Scientist: The target is a bacterial methyltransferase type 11 domain-containing protein.

Target sequence: MDIIVLSNVLEHIQNRIDFLKKLSKLSDKFLIRVPMFNRDWITLYKKELGVEWRLDKTHYVEYTLESFTKELKEAGLSIIKYDVKFGEIYSICKVRENNE

Starting minibinder sequence: QKVLIIDDESDTKLALFNAIKEVKKLSGKNSPLVKKLKSYIKEASDSDIFVINIKDFSEEEIMEIIDLLQ

In silico complex, binder last:
């Protein structure tokens, strides 16, 4: 595989580290799009109040840039480039060559 | 080499078009990655693009499909 595209996928996967590690055997380059939970103050406030704050009830996770970066690092990936638009992270990622 | 698209959309061309749009924003219109993705669209009638729709499969089934692609 030259490229793996994950568009609004990771938030629906429970075992995300294992999922990404399996995909890394197929390709070293990824295009990944995920929703952010810290997209606005209202979402954060809803979470503190204990009311539904997710964009979709089927999401296991919604991200900050920090939590996304950390999760990718745990899976052996790094972000090459990213942009944040309309409460989502859009990224070009690669498999880290010297990480075991 | 091929492109694997995992997505919640059923339309392979739409998924690829959205991917190209995002790469253009991140890397510019003339990026080698944009050129590669565009070539896959031209060849979409070939078996070079593999799509898994997460609405059609459980997480475990997707893991099994990925294992079969290795």
């Amino acid at each position: 595989m030259d490229i793996i595209v994950l568009s609004n996928v990771l938030e629906h996967i429970q075992n995300r580290i294992d999922f990404l590690k399996k995909l890394s055997k197929l390709s070293d380059k990824f295009l990944i799009r995920v929703p952010m939970f810290n997209r606005d103050w209202i979402t954060l406030y809803k979470k503190e109040l204990g009311v539904e704050w997710r964009l979709d009830k089927t999401h296991y996770v919604e991200y900050t840039l920090e939590s996304f970066t950390k999760e990718l690092k745990e899976a052996g990936l790094s972000i090459i480039k990213y942009d944040v638009k309309f409460g989502e992270i859009y990224s070009i990622c690669k498999v880290r060559e010297n990480n075991e | 080499q091929k492109v694997l698209i995992i997505d919640d959309e059923s339309d392979t061309k739409l998924a690829l078009f959205n991917a190209i749009k995002e790469v253009k924003k991140l890397s510019g219109k003339n990026s080698p990655l944009v050129k590669k993705l565009k070539s896959y669209i031209k060849e979409a009638s070939d078996s070079d693009i593999f799509v898994i729709n997460i609405k059609d499969f459980s997480e475990e089934e997707i893991m099994e499909i990925i294992d079969l692609l290795q």

All structures and binding outcomes here are computed rather than measured.

Is binding enhanced by the variant with K to N at position 2, L to H at 26 and L to M at 33 of the binder?

Colleague: No, predicted binding is essentially unaltered. These sites lie in a loop, helix 1 and helix 2, respectively. Neither design has a reliable placement on the target, and the starting design remains the parent sequence.

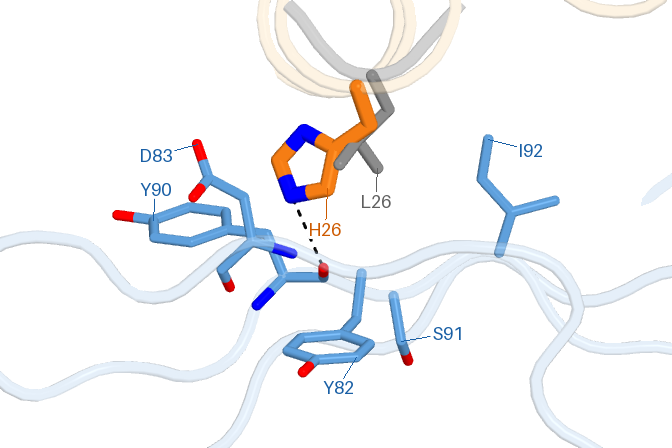
L to H at position 26 near target Y82, Y90 and I92, with the old side chain gray, the new one orange and target residues blue. Only one of the repeated predictions is pictured each time, with dashes for its possible hydrogen bonds; the text counts only contacts that most of the models share.

Scientist: If you tried Y to F at position 40 and E to F at 59, what would you anticipate?

Colleague: A decline in predicted binding. Helix 2 loses a hydroxyl and helix 3 trades a charge for an aromatic ring, but neither mutation can be singled out.

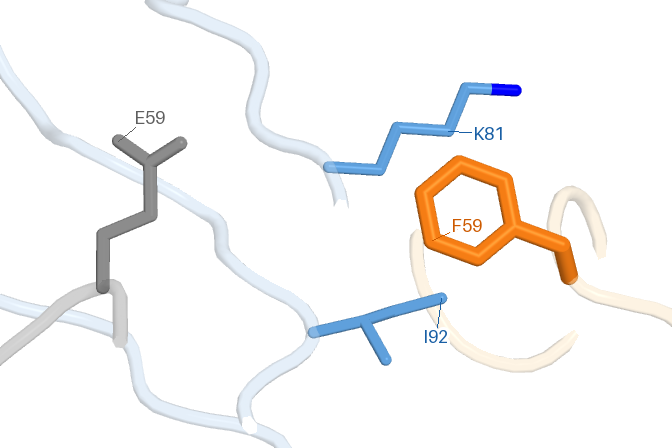
E to F at position 59 with target K81 and I92, the old binder overlaid on the new pose.

Scientist: Tell me whether V to A at position 3 affects binding.

Colleague: It doesn't appear to in the predictions. Trimming this side chain in strand 1 leaves the binder's placement unresolved.

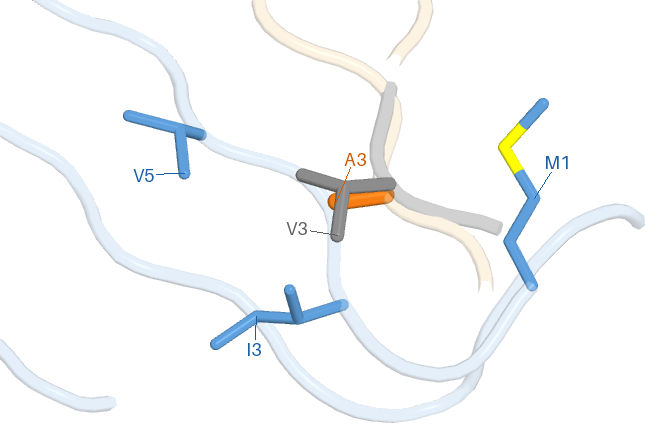
V to A at position 3 with target M1, I3 and V5.

Scientist: How would binding shift with I to V at position 54 and Q to R at 70?

Colleague: It is predicted to weaken. One loop residue shrinks and another gains a positive charge, with no dependable contacts to explain the decline.

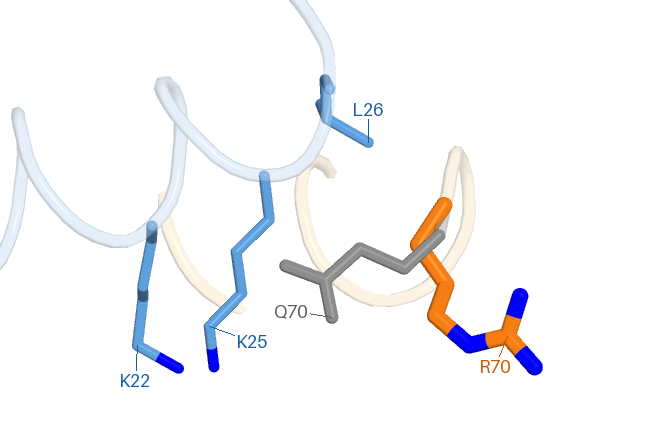
Q to R at position 70 with target K22, K25 and L26.

Scientist: Is L to M at position 4, together with I to Y at 6, deleterious?

Colleague: Yes, deleterious as modelled. Strand 1 may prefer its branched aliphatic side chains, though the docking is too uncertain to show why.

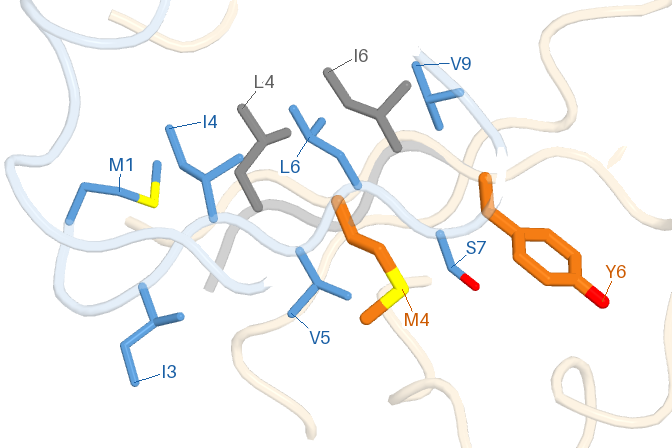
L to M at position 4 and I to Y at 6 with target I4, L6 and V9.

Scientist: Do K to H at position 2, L to R at 4 and V to M at 23 make the binder stickier?

Colleague: No, it is expected to be less sticky. Strand 1 gains a charge, but the preceding loop and helix 1 change too, so the cause stays open.

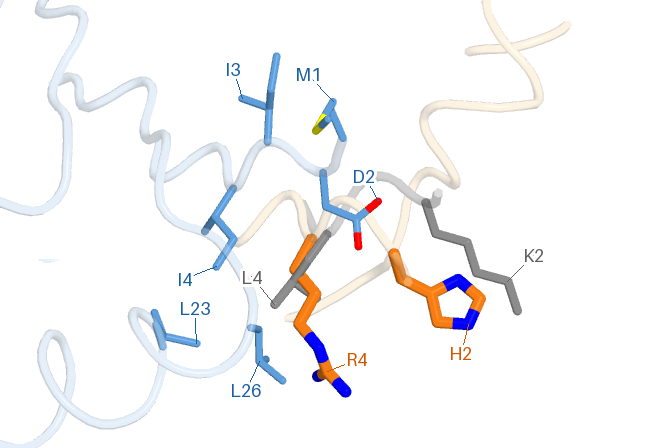
L to R at position 4 and K to H at 2 with target M1, D2 and I4.

Scientist: Is binding enhanced by K to Y at position 2, L to V at 4 and E to V at 59?

Colleague: No, computed binding is diminished. Two charges disappear and a strand side chain shortens, without a trustworthy complex to interpret.

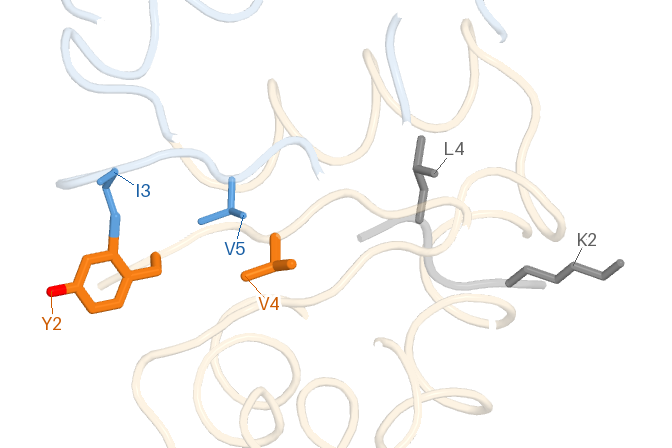
L to V at position 4 and K to Y at 2 with target I3 and V5, the old binder overlaid on the new pose.

Scientist: What would you anticipate from K to R at position 2 and K to E at 38?

Colleague: Essentially no predicted change. The loop keeps its positive charge, a charge in helix 2 reverses, and the binder still has no clear seat.

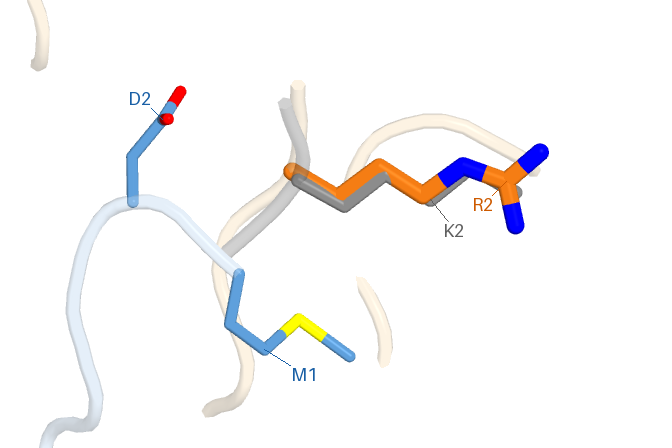
K to R at position 2 with target M1 and D2.

Scientist: Tell me whether E to D at position 22 affects binding.

Colleague: Not appreciably, by prediction. The shorter acid in helix 1 does get a defined placement against target L31 and Y90, but the mutation isn't kept.

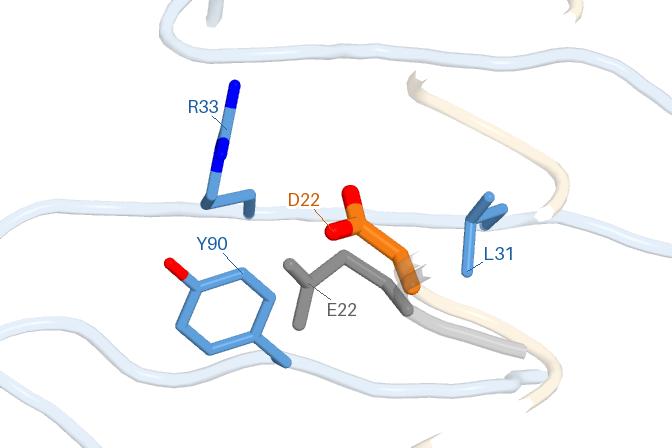
E to D at position 22 with target L31, R33 and Y90.

Scientist: How would binding shift with L to K at position 4, D to E at 8 and K to R at 36?

Colleague: It would likely weaken, the predictions say. The loop and helix 2 mutations are conservative, making the new charge in strand 1 a suspect, although no reliable contacts confirm that.

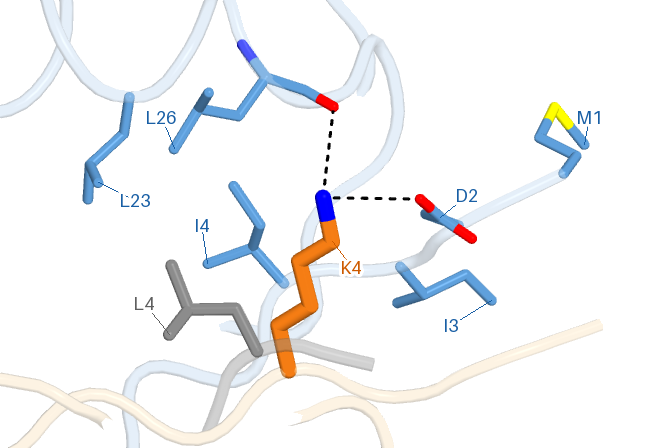
L to K at position 4 with target I4, L23 and L26.

Scientist: Is E to D at position 59 deleterious?

Colleague: Yes, it is predicted to be. This helix 3 residue keeps its charge, so reach or aspartate's poorer fit in helices may matter. The binding geometry remains uncertain.

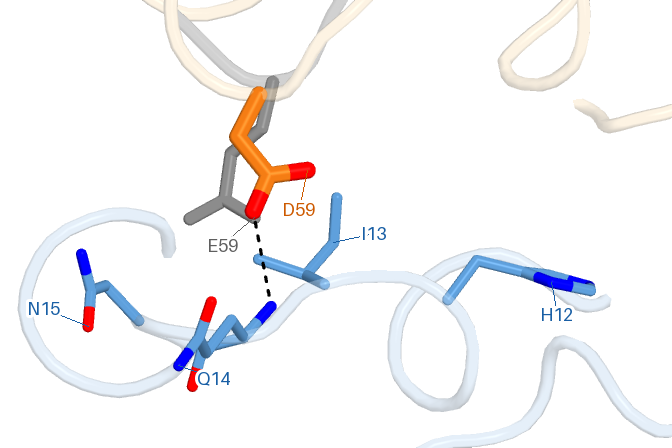
E to D at position 59 with target I13, Q14 and N15.

Scientist: Does E to I at position 59 make the binder stickier?

Colleague: No, less sticky as computed. There are no firm contacts to compare, but together with the aspartate result, this suggests that both glutamate's length and its polar tip are useful.

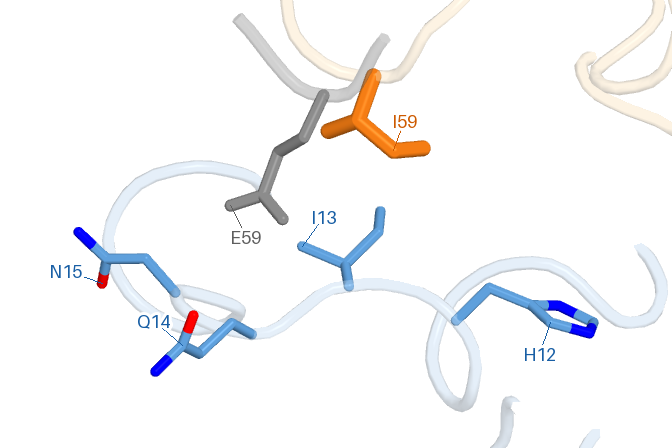
E to I at position 59 with target I13, Q14 and N15.

Scientist: Is binding enhanced by D to G at position 7?

Colleague: Yes, predicted binding is greatly enhanced, and this variant becomes the parent sequence. The binder now has a well-defined placement, with G7 in strand 1 just grazing target S7 and V9. Since glycine offers so little contact, the gain probably comes from removing an obstacle. Aspartate may crowd this spot or bury a charge, or glycine may let the backbone adjust.

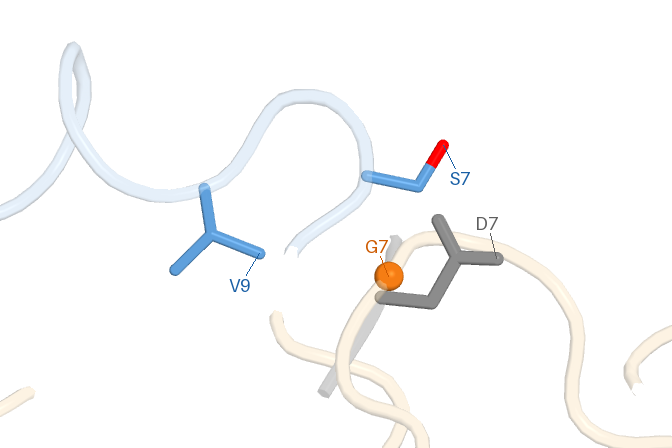
D to G at position 7 with target S7 and V9.

Scientist: What would you anticipate from V to A at position 23 and S to V at 27?

Colleague: A predicted improvement, and both helix 1 mutations join the parent sequence. Binder V23 rests against target L31, whereas A23 only brushes it. Binder S27 skims target K81 and I92, whereas V27 sits snugly against K81. Nearby, binder E22 gains packing against target R33, and binder K25 meets and hydrogen-bonds to target Y90. Redistributing bulk may seat the helix better, though neither mutation is tested alone.

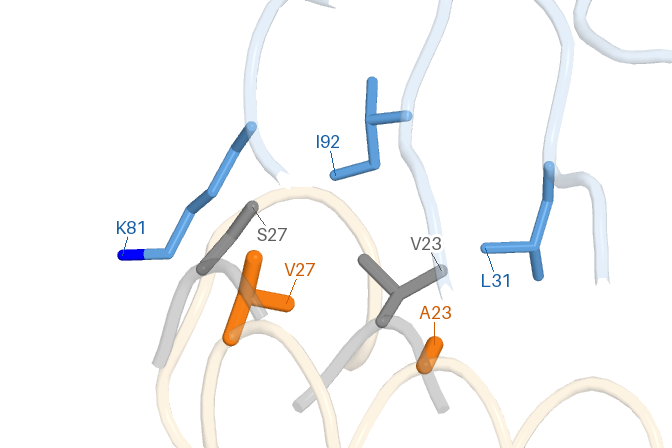
S to V at position 27 and V to A at 23 with target L31, K81 and I92.

Scientist: Tell me whether E to R at position 22, K to I at 36 and I to V at 66 affect binding.

Colleague: They seem to: modelled binding weakens sharply. Binder E22 has a salt bridge to target R33 and a hydrogen bond to target S7; arginine loses both and puts like charges together. In helix 2, I36 still touches target D2 but cannot keep lysine's salt bridge. In helix 3, the smaller V66 loses target F19. Binder K25 also lets go of target Y90. Charge repulsion is a plausible contributor, but all three mutations may share the blame.

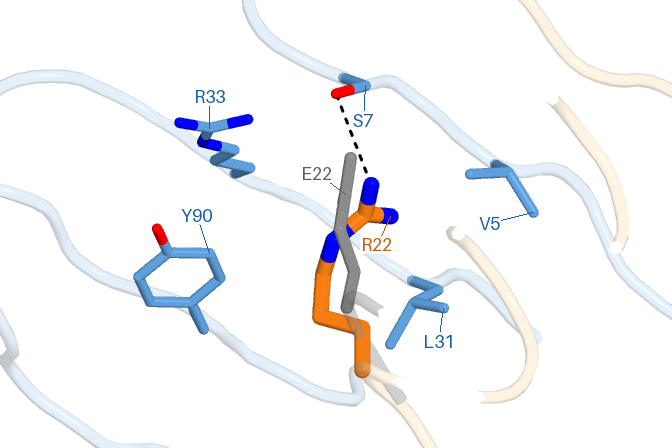
E to R at position 22 with target S7, R33 and Y90.

Scientist: How would binding shift with K to R at position 2 and D to E at 8?

Colleague: It is not expected to shift, so the parent sequence stays. Binder position 2 bonds to target D2 backbone to backbone, which either residue can do. At position 8, also in a loop, aspartate has no steady partner and glutamate only grazes target H12.

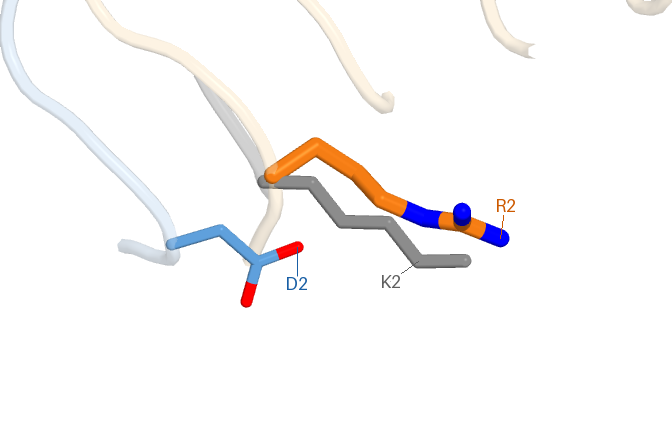
K to R at position 2 with target D2.

Scientist: Is L to Y at position 4, with I to M at 6, deleterious?

Colleague: Yes, deleterious in the predictions. Both strand residues keep their backbone hydrogen bonds to the target, but their packing moves. Position 4 trades target M1 for D2 and L26, and position 6 trades target V9 for F19. Binder V3 also loses target I3. The longer side chains may disturb the fit between the paired strands.

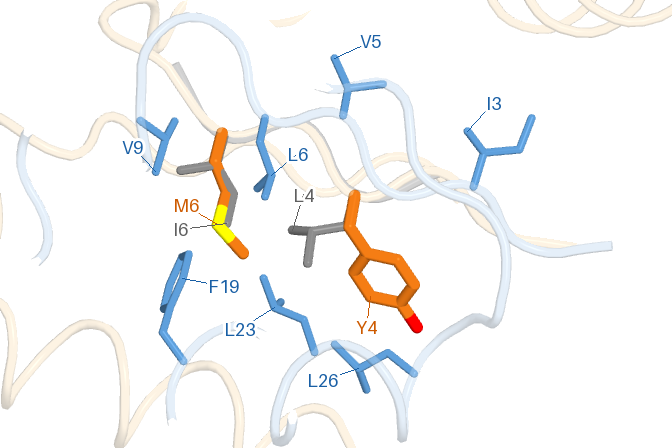
I to M at position 6 and L to Y at 4 with target L6, F19 and L26.

Scientist: Does E to M at position 22 make the binder stickier?

Colleague: No, about equally sticky as modelled, so glutamate stays. Methionine gives up the salt bridge to target R33 and the hydrogen bond to S7, but still lies against R33 and Y90 and adds V5 and L31. Hydrophobic packing may compensate for the lost polar interactions.

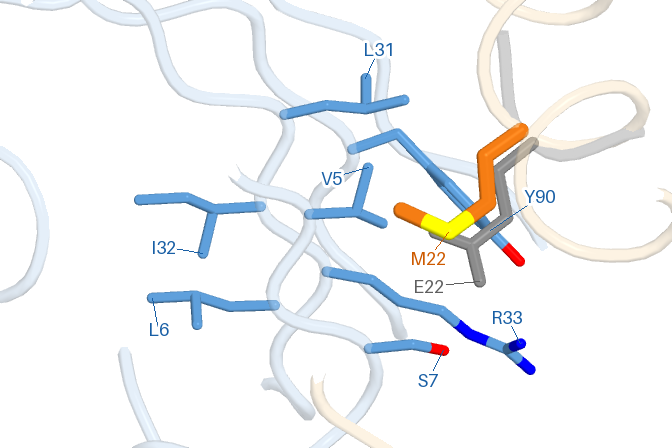
E to M at position 22 with target V5, L31, R33 and Y90.

Scientist: Is binding enhanced by K to S at position 25, F to I at 50 and Q to N at 70?

Colleague: Yes, predicted binding is enhanced, and all three are kept. In helix 1, S25 loses lysine's contacts with target Y90 and hydrogen-bonds to target K85 through its side chain instead of its backbone. In strand 2, I50 lightly touches target M1, where phenylalanine has no steady contact. Terminal N70 lies against target K25 and L26, as glutamine does. The backbone of binder L26 gains a hydrogen bond to target K81, while binder V27 moves from K81 to target I92. Helix 1 may settle better, but no single mutation can take the credit.

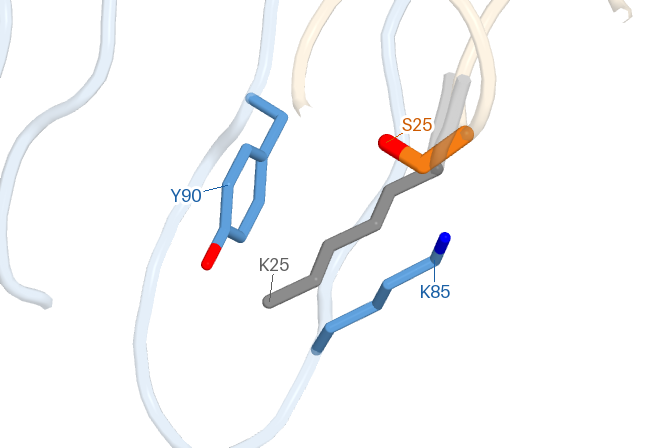
K to S at position 25 with target K85 and Y90.

Scientist: Which design is best overall?

Colleague: That variant, whose predicted binding is far better than the starting design's. It carries G7, A23, S25, V27, I50 and N70.

Final sequence: QKVLIIGDESDTKLALFNAIKEAKSLVGKNSPLVKKLKSYIKEASDSDIIVINIKDFSEEEIMEIIDLLN

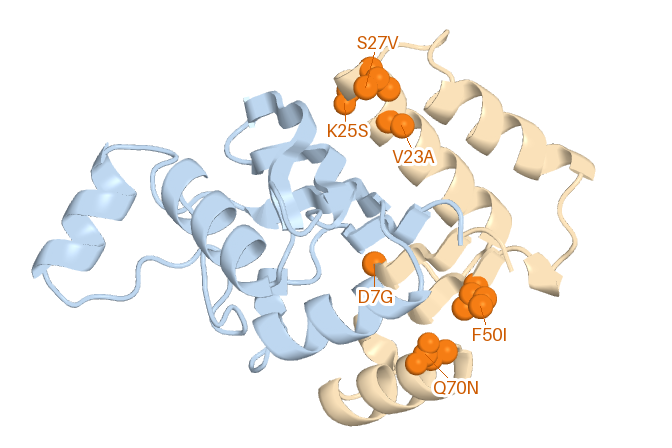
The final complex, with the target pale blue, the binder pale orange and side chains that differ from the start as orange spheres.

Scientist: What does this target want from a binder?

Colleague: The predictions favor a strand that pairs with the backbone of target I3, V5 and S7, with branched hydrophobic residues at binder positions 4 and 6. Glycine at 7 gives the clearest single gain.

In helix 1, they favor small residues at 23 and 25 combined with valine at 27, while binder L26 lies against target Y82, Y90 and I92. Position 22 accepts either glutamate, pairing with target R33, or hydrophobic methionine. From helix 2, L33 meets target I3 and I92, and K36 and Y40 meet target D2.

In helix 3, they favor glutamate at 59, which hydrogen-bonds to target Q14 and N15. Hydrophobic I62, M63, I66 and L69 cover the patch around target F19, L23 and L26, and binder D67 forms a salt bridge with target K22.

The predictions argue against aspartate at binder position 7, and aspartate or isoleucine at 59. Less certainly, since these come in combinations, they disfavor arginine at 22, losing the positive charge at 36, shrinking 66, and replacing the binder's L4 or I6.